Mutating a minibinder against an OmpH family protein

The target is an OmpH family outer membrane protein from Cellvibrionales, or possibly one domain of it. Its site is mostly helical, with hydrophobic side chains set among polar and charged ones.

Target sequence: MLAVTILSFSNSIFAEEKIAVFDASTAIMASNPAQARIKSALERSDIVALKAKIEGLAADLQGLEKEAESKRLTWSKEEIAEHNKKREYARADYELAGRKYQAETQQIQQSIVQEFQPKTEAALKLVIESEDITLVLRREVVIHFSPKLDITAKVVDLMNKVAPVKDSSAP

Starting binder sequence: MSIFSRVIFLFYINPGLDPEEFEKPLEEVLSDVDDDDELEELIEFMEKLGEYLDENAVKAFKKVLKKRR

A model of the two together, with the target as the first chain:
């Protein structure tokens, strides 16, 4: 009888740790609420005007190049100089507008990632609780991980179910 | 800001472009990725999140990643 009791002790309890990997900025960018917010931010009248200006300047530059290709051999020195000046001004304006558009859209992205931090954290906590996760690592600090550890899509699912606004159909 | 989030945002600011038109901008964003295992992770990650993204965006991403292999 004592030998059976001794063998029972050797099968002790092993708790299982559950590790996850998470990419917060990607979860935000892939979520429906953030997509709606990005769409709204890009509809700002100065952003729309800036993109239209870039597109107009690109077309102007293309037109000036085609004009030079077909007509330059017939131009006086004065006509060549005037055409070059038009191209220089159009190119300078195009480059400036392009840099401004890039800066504005990068600021919009950063602002939206910041805005959604609390919602992302709330959704992450729900996934942690529902899956009994004991440790979460940020993706960018992990050298390697099995894809099974990645909970980013699950967090996106929750972010899409918990609408931040009491309204409007997300797509 | 992670590289996946930058890729996703690139598609938001360029709506309606064909997959081929995204190749250069996408390669610039992905220029920091030089590990084959990281490229595999990017493909699998985009497949998991592809249901939340435009189909043409997913195609462009996969096409660029195949070229880098």
């Amino acid at each position: 009888m004592l030998a059976v009791t001794i063998l029972s002790f050797s099968n002790s309890i092993f708790a299982e740790e559950k590790i996850a990997v998470f990419d917060a900025s990607t979860a935000i960018m892939a979520s429906n609420p953030a997509q709606a917010r990005i769409k709204s931010a890009l509809e700002r009248s100065d952003i729309v005007a800036l993109k239209a200006k870039i597109e107009g300047l690109a077309a102007d530059l293309q037109g000036l190049e085609k004009e030079a290709e077909s007509k330059r051999l017939t131009w006086s020195k004065e006509e060549i100089a005037e055409h070059n000046k038009k191209r220089e001004y159009a190119r300078a304006d195009y480059e400036l507008a392009g840099r401004k558009y890039q800066a504005e859209t990068q600021q919009i992205q950063q602002s939206i990632v910041q805005e959604f931090q609390p919602k992302t954290e709330a959704a992450l906590k729900l996934v942690i609780e529902s899956e009994d996760i004991t440790l979460v690592l940020r993706r960018e600090v992990v050298i390697h991980f099995s894809p099974k550890l990645d909970i980013t899509a699950k967090v996106v699912d929750l972010m899409n179910k918990v609408a931040p606004v009491k309204d409007s159909s997300a797509p | 800001m992670s590289i996946f989030s930058r890729v996703i945002f690139l598609f938001y600011i360029n709506p309606g472009l064909d997959p081929e038109e995204f190749e250069k901008p996408l390669e610039e964003v992905l220029s920091d990725v030089d590990d084959d295992d990281e490229l595999e992770e990017l493909i699998e990650f985009m497949e998991k999140l592809g249901e939340y993204l435009d189909e043409n965006a997913v195609k462009a991403f996969k096409k660029v990643l195949k070229k880098r292999r």

The 69-residue binder lays its N-terminus and helix 1 across target S25, T26, M29, I38 and T105, while its helix 3 runs from target R139 and F145 to V156 and D157. All structures and outcomes here come from computation, and none has been measured. Each round mutates the current lead, the best design up to that point.

Round 1 makes E41->T in helix 3, where the glutamate forms a salt bridge with target R139 and lies against F145. Predicted binding is about unchanged, and the mutation is not kept. Threonine still meets F145, but the bridge goes, as does a hydrogen bond from binder K48 to the backbone of target P147. Neither seems essential here.

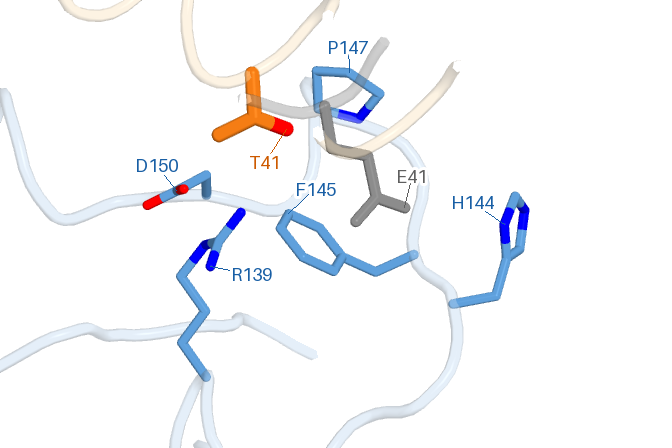
E41->T, with the old side chain gray, the new one orange, and target residues including R139, H144 and F145 blue. Only one of the repeated predictions is pictured each time, with dashes for its possible hydrogen bonds; only those that persist from model to model count as bonds in the text.

Round 2 pairs S5->Y with Y12->I. Binder S5 hydrogen bonds to target S25 and touches M29, while binder Y12 bonds to the M29 backbone and rests on target Q35 and I38. The result is a predicted loss. The variant has no reliable placement, so crowding at position 5 and a missing hydroxyl at 12 are only possible causes.

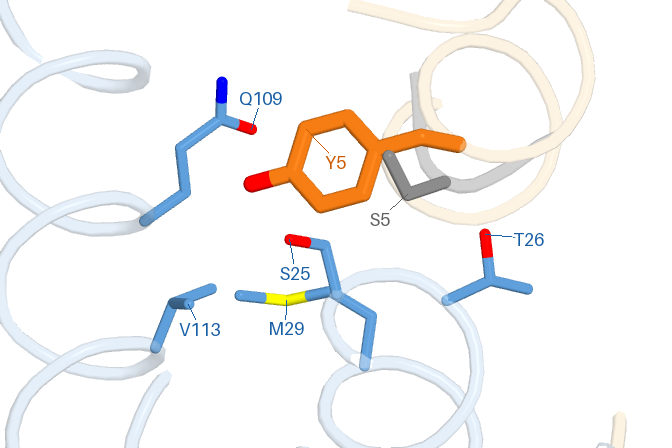
S5->Y beside target S25, T26, M29 and Q109.

In round 3, I13->S replaces a side chain lying on target L42 and T105, and E41->K reverses the charge facing target R139. A predicted loss follows, with the binder's position uncertain. Reduced hydrophobic contact and repulsion from the arginine could each contribute.

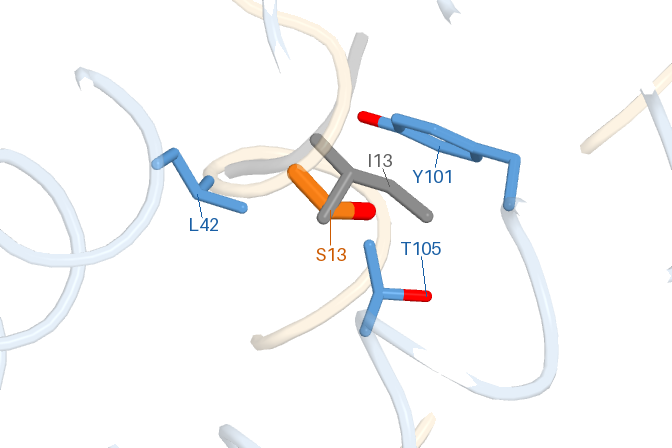
I13->S near target L42, Y101 and T105.

Round 4 combines F9->N and K48->V. Binder F9 sits among target M29, I38, T105 and Q109, and binder K48 bonds to the backbone of target P147. The pair gives a predicted loss and no dependable complex. Asparagine probably cannot fill the ring's space, and a valine side chain cannot donate the lysine's hydrogen bond.

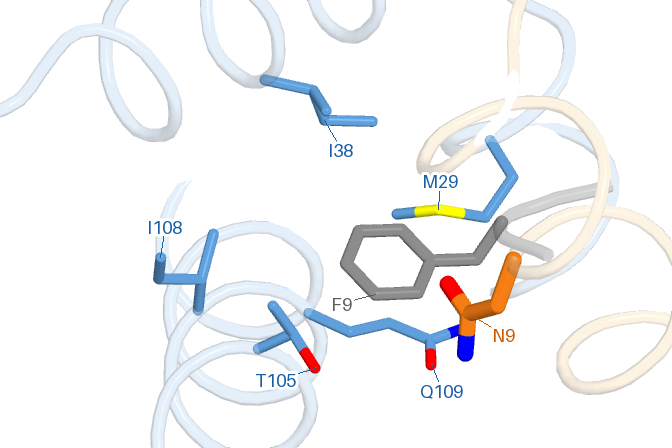
F9->N, overlaid on the earlier pose, with target M29, I38, T105 and Q109.

Round 5 changes only S2->I, at a serine that hydrogen bonds to target D23, S25 and T26. This alone brings a predicted loss. Although the new contacts cannot be trusted, the result suggests that this polar cluster favors a small hydroxyl-bearing residue over a branched hydrocarbon.

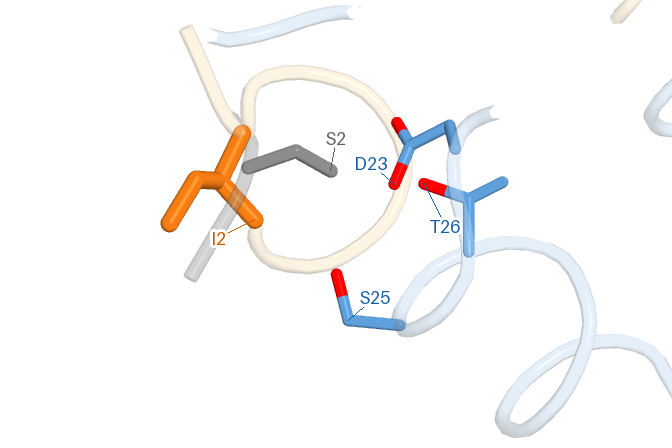
S2->I facing target D23, S25 and T26.

Round 6 introduces F9->Y and I13->Q, a helical turn apart, where the old residues cover target M29, I38, L42, T105 and Q109. The outcome is a predicted loss, and the docking is uncertain. Both mutations add polar groups to a largely hydrophobic patch, which may make it costlier to bury.

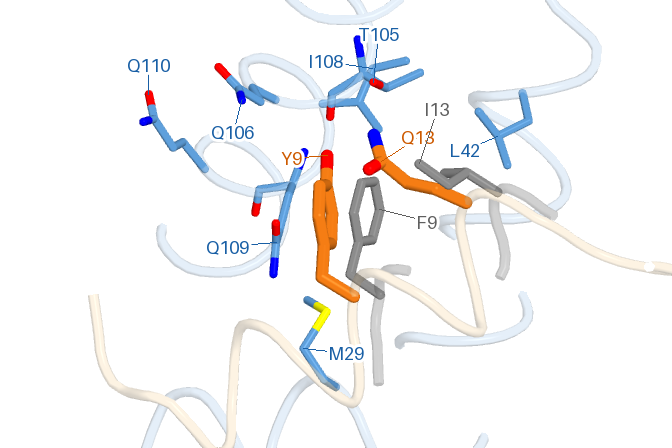
F9->Y and I13->Q, overlaid on the earlier pose, with target M29, L42, T105 and Q109.

Round 7 joins F9->Y to Y12->T, altering both rings that touch target I38, one of which also bonds to the backbone of target M29. There is again a predicted loss without a reliable structure. Threonine is probably too short to replace the tyrosine, but F9->Y is never tested alone, so its share is unknown.

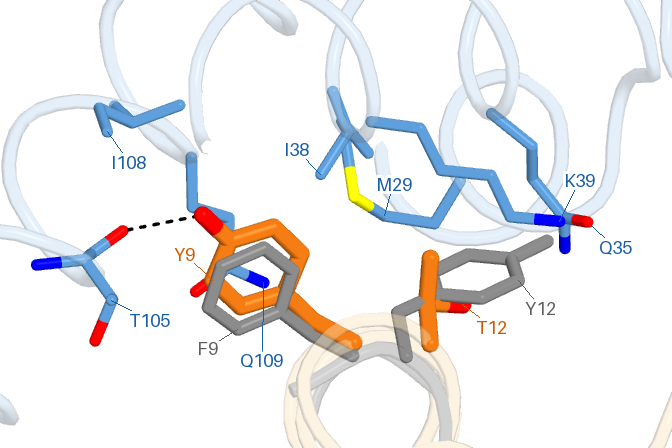
F9->Y and Y12->T with target M29, Q35, I38 and T105.

In round 8, S5->K and F9->P replace the serine bonded to target S25 and the ring between target M29 and T105. This variant shows a predicted loss and cannot be placed with confidence. Proline may distort helix 1, and lysine may be too long for the serine's space.

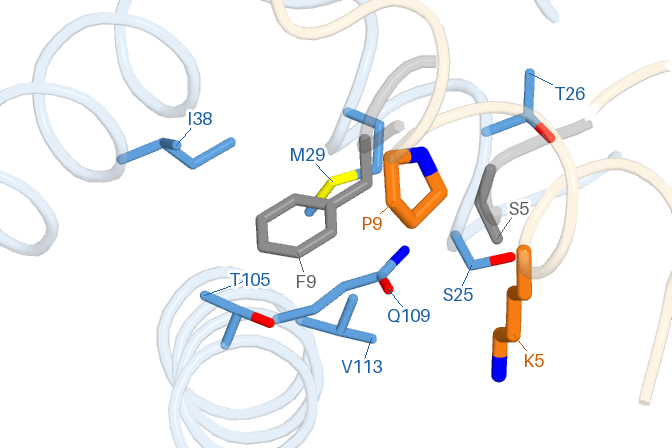
S5->K and F9->P, overlaid on the earlier pose, with target S25, T26, M29 and I38.

Round 9 tries S2->Y, at the serine bonded to target D23, S25 and T26, with F9->H, at the ring against target M29 and I38. Another predicted loss leaves the starting design as the current lead. No trustworthy complex emerges, though tyrosine's bulk and histidine's polarity are plausible causes.

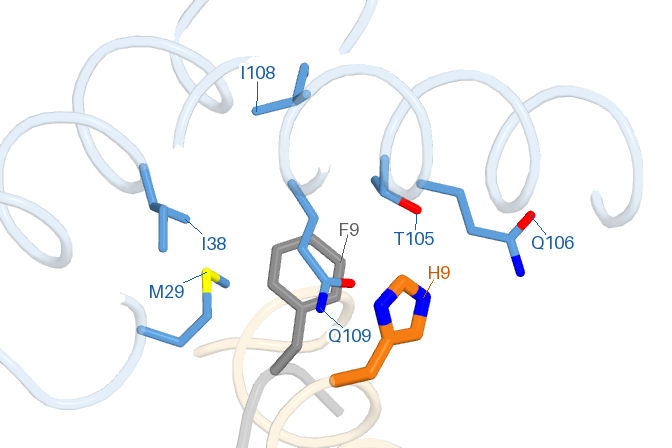
F9->H among target M29, I38, T105 and Q109.

Round 10 makes D37->V and F45->E in helix 3. Binder D37 has no consistent target contact, whereas binder F45 lies against target T26, D150 and T152. Together they yield a predicted gain and enter the current lead. Valine only grazes target H144, the glutamate sits near the like charges of target D23 and D150, and binder F4 and S5 lose contact with target R139 and M29, respectively. These contacts do not explain the gain, and neither mutation can be credited alone.

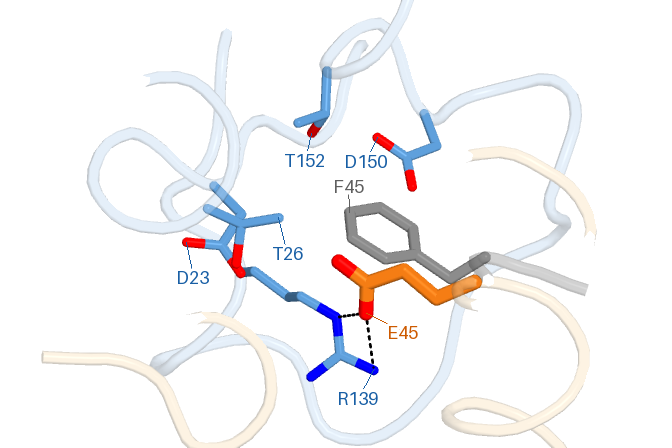
F45->E with target D23, T26, R139, D150 and T152.

Round 11 brings I13->L and E41->D. In the current lead, I13 touches target L42, Y101 and T105, and E41 hydrogen bonds to target H144. The result is a predicted gain, and both are carried forward. Leucine retains L42, T105 and a backbone hydrogen bond to target K51 but leaves Y101, while aspartate forms a salt bridge with target R139. Binder Y12 also gains contact with target M29. Either reshaped side chain may fit better while preserving its chemistry.

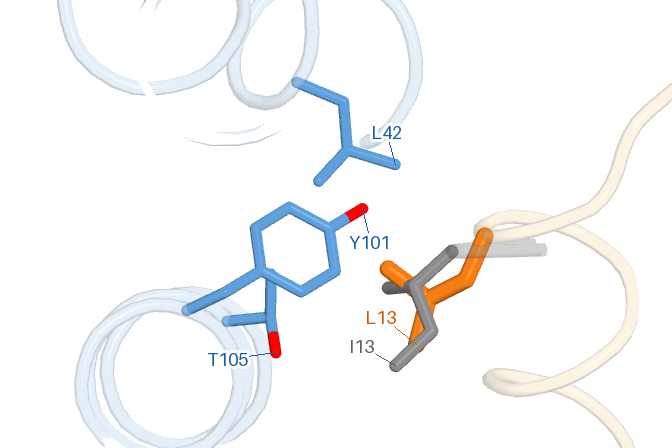
I13->L against target L42, Y101 and T105.

Round 12 tests I8->A, at an isoleucine resting on target M29 and A30. The mutation produces a predicted loss and is dropped. Alanine scarcely reaches M29, and binder F9 and L53 lose contact with target M29 and A30, respectively. The larger side chain therefore seems to support the hydrophobic packing around it.

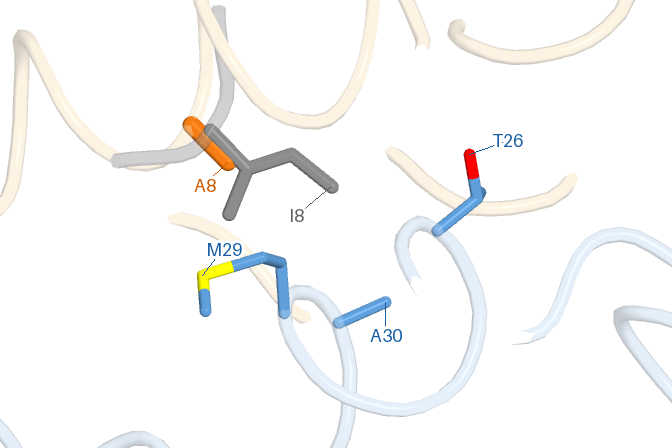
I8->A near target T26, M29 and A30.

Round 13 combines F9->Q and Y52->R. Binder F9 still sits among target M29, I38, T105 and Q109, while binder Y52 touches target V156 and bonds through its backbone to target Q35. The predicted loss is large, and the binder has no reliable placement. Replacing an aromatic ring with a polar side chain on both contacting helices probably removes too much hydrophobic surface.

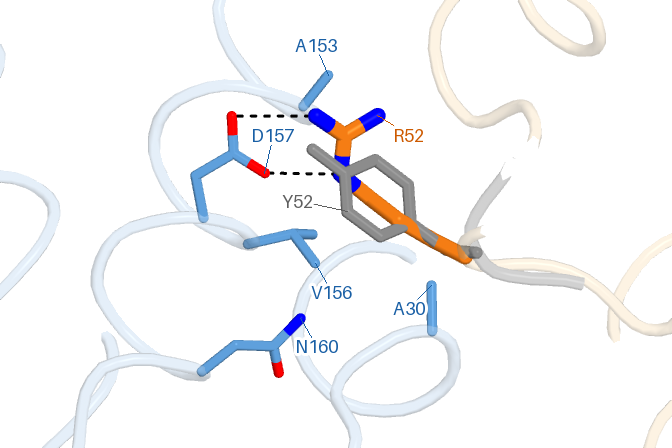
Y52->R with target A153, V156, D157 and N160.

Round 14 makes F4->M, where the ring lies against target T26. A large predicted gain makes this the current lead. Methionine touches the same threonine, but binder S2 gains a hydrogen bond to target S25, and binder E45 now forms a salt bridge with target R139 and contacts F145. Binder E44 eases away from target P147. The flexible side chain may let its neighbors settle into better positions, since its own contact does not account for the gain.

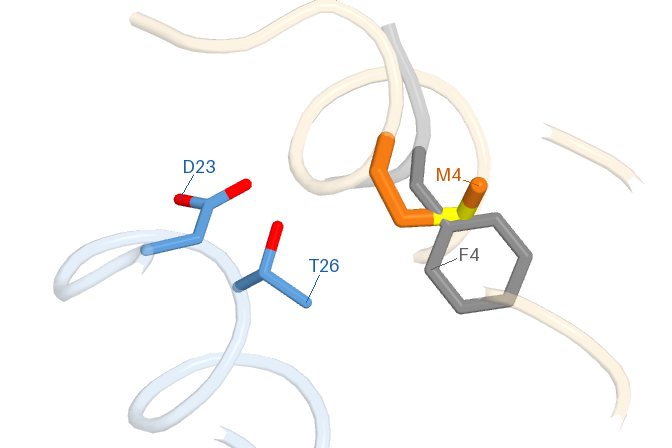
F4->M beside target D23 and T26.

Round 15 pairs L13->F with E45->D. The leucine lies on target L42 and T105, and the glutamate engages target R139 and F145. The variant suffers a large predicted loss. Phenylalanine additionally reaches target I38 and I108, but aspartate loses the salt bridge and sits near the like charge of target D150, and binder M1, S2 and S5 each give up contact. The shorter acid may fail to reach R139, or the ring may displace helix 1.

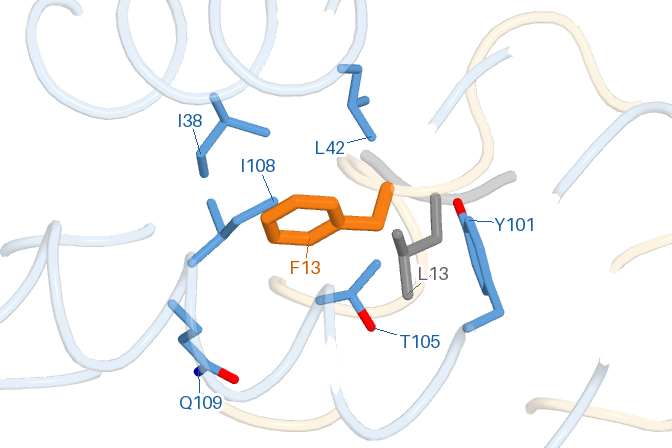
L13->F among target I38, L42, Y101, T105 and I108.

In round 16, E44->D shortens a side chain that just brushes target P147, and R69->Q changes the binder's C-terminal residue, which has no stable target contact. Predicted binding stays about level, so the current lead stands. Aspartate rests on P147 and glutamine remains unengaged, suggesting that both positions are peripheral.

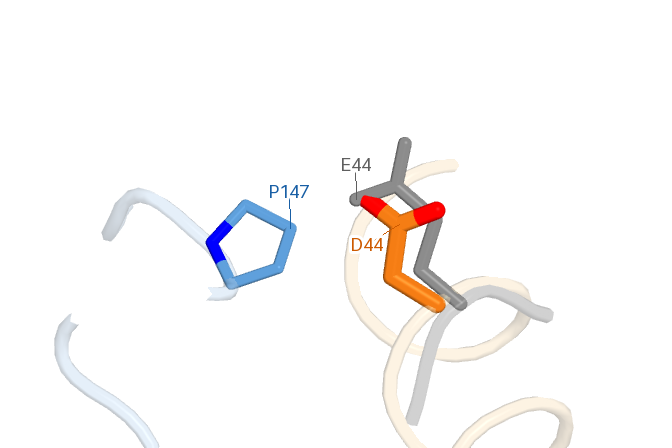
E44->D next to target P147.

Round 17 makes E45->M and Y52->N. The glutamate pairs with target R139, while the tyrosine covers target A153 and V156 and hydrogen bonds to D157. A predicted loss results, and neither is kept. Methionine contacts target T152 instead, asparagine only skims its surroundings, and binder D41 and K48 lose hydrogen bonds to target H144 and the D150 backbone. The missing salt bridge, the missing ring, or both could be responsible.

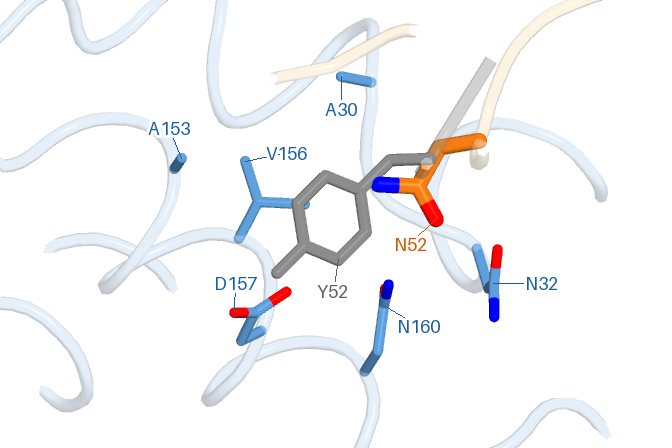
Y52->N with target A30, N32, A153, V156 and D157.

The best design overall is the one from round 14, carrying F4->M, I13->L, D37->V, E41->D and F45->E. It shows a large predicted gain over the start, and its interface is modelled with confidence.

Final binder sequence: MSIMSRVIFLFYLNPGLDPEEFEKPLEEVLSDVDDDVELEDLIEEMEKLGEYLDENAVKAFKKVLKKRR

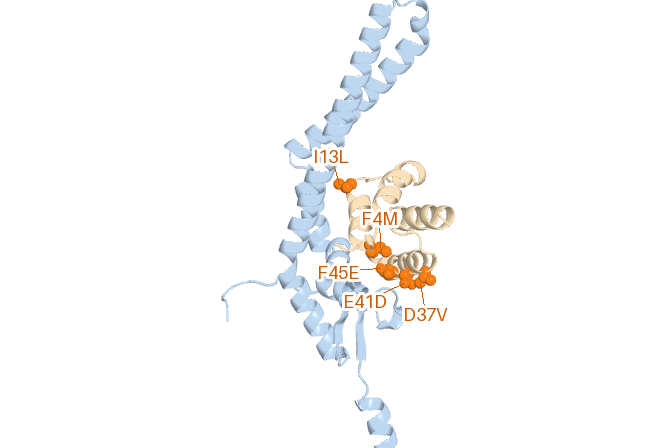
The final complex, with the target pale blue, the binder pale orange, and side chains that differ from the start as orange spheres.

Against this target, the predictions favor a small hydrogen-bonding residue at binder position 2, facing target D23, S25 and T26, and methionine over phenylalanine at position 4. They also favor isoleucine over alanine at position 8, against target M29. Single mutations support these preferences. Paired mutations suggest, less directly, keeping binder S5 small and retaining the aromatic F9 and Y12 and the aliphatic L13 across target M29, I38, L42 and T105.

On helix 3, the favored design places binder V37 and D41 by target H144, a glutamate at 45 long enough to reach target R139, and a tyrosine at 52 over target A153, V156 and D157. Binder positions 41, 44 and 69 tolerate some change. The predictions argue against bulk at binder positions 2 and 5, trimming position 8, and polar replacements at 9, 13 or 52. They also caution against enlarging position 13 while shortening 45, where extra local contact accompanies a large predicted loss.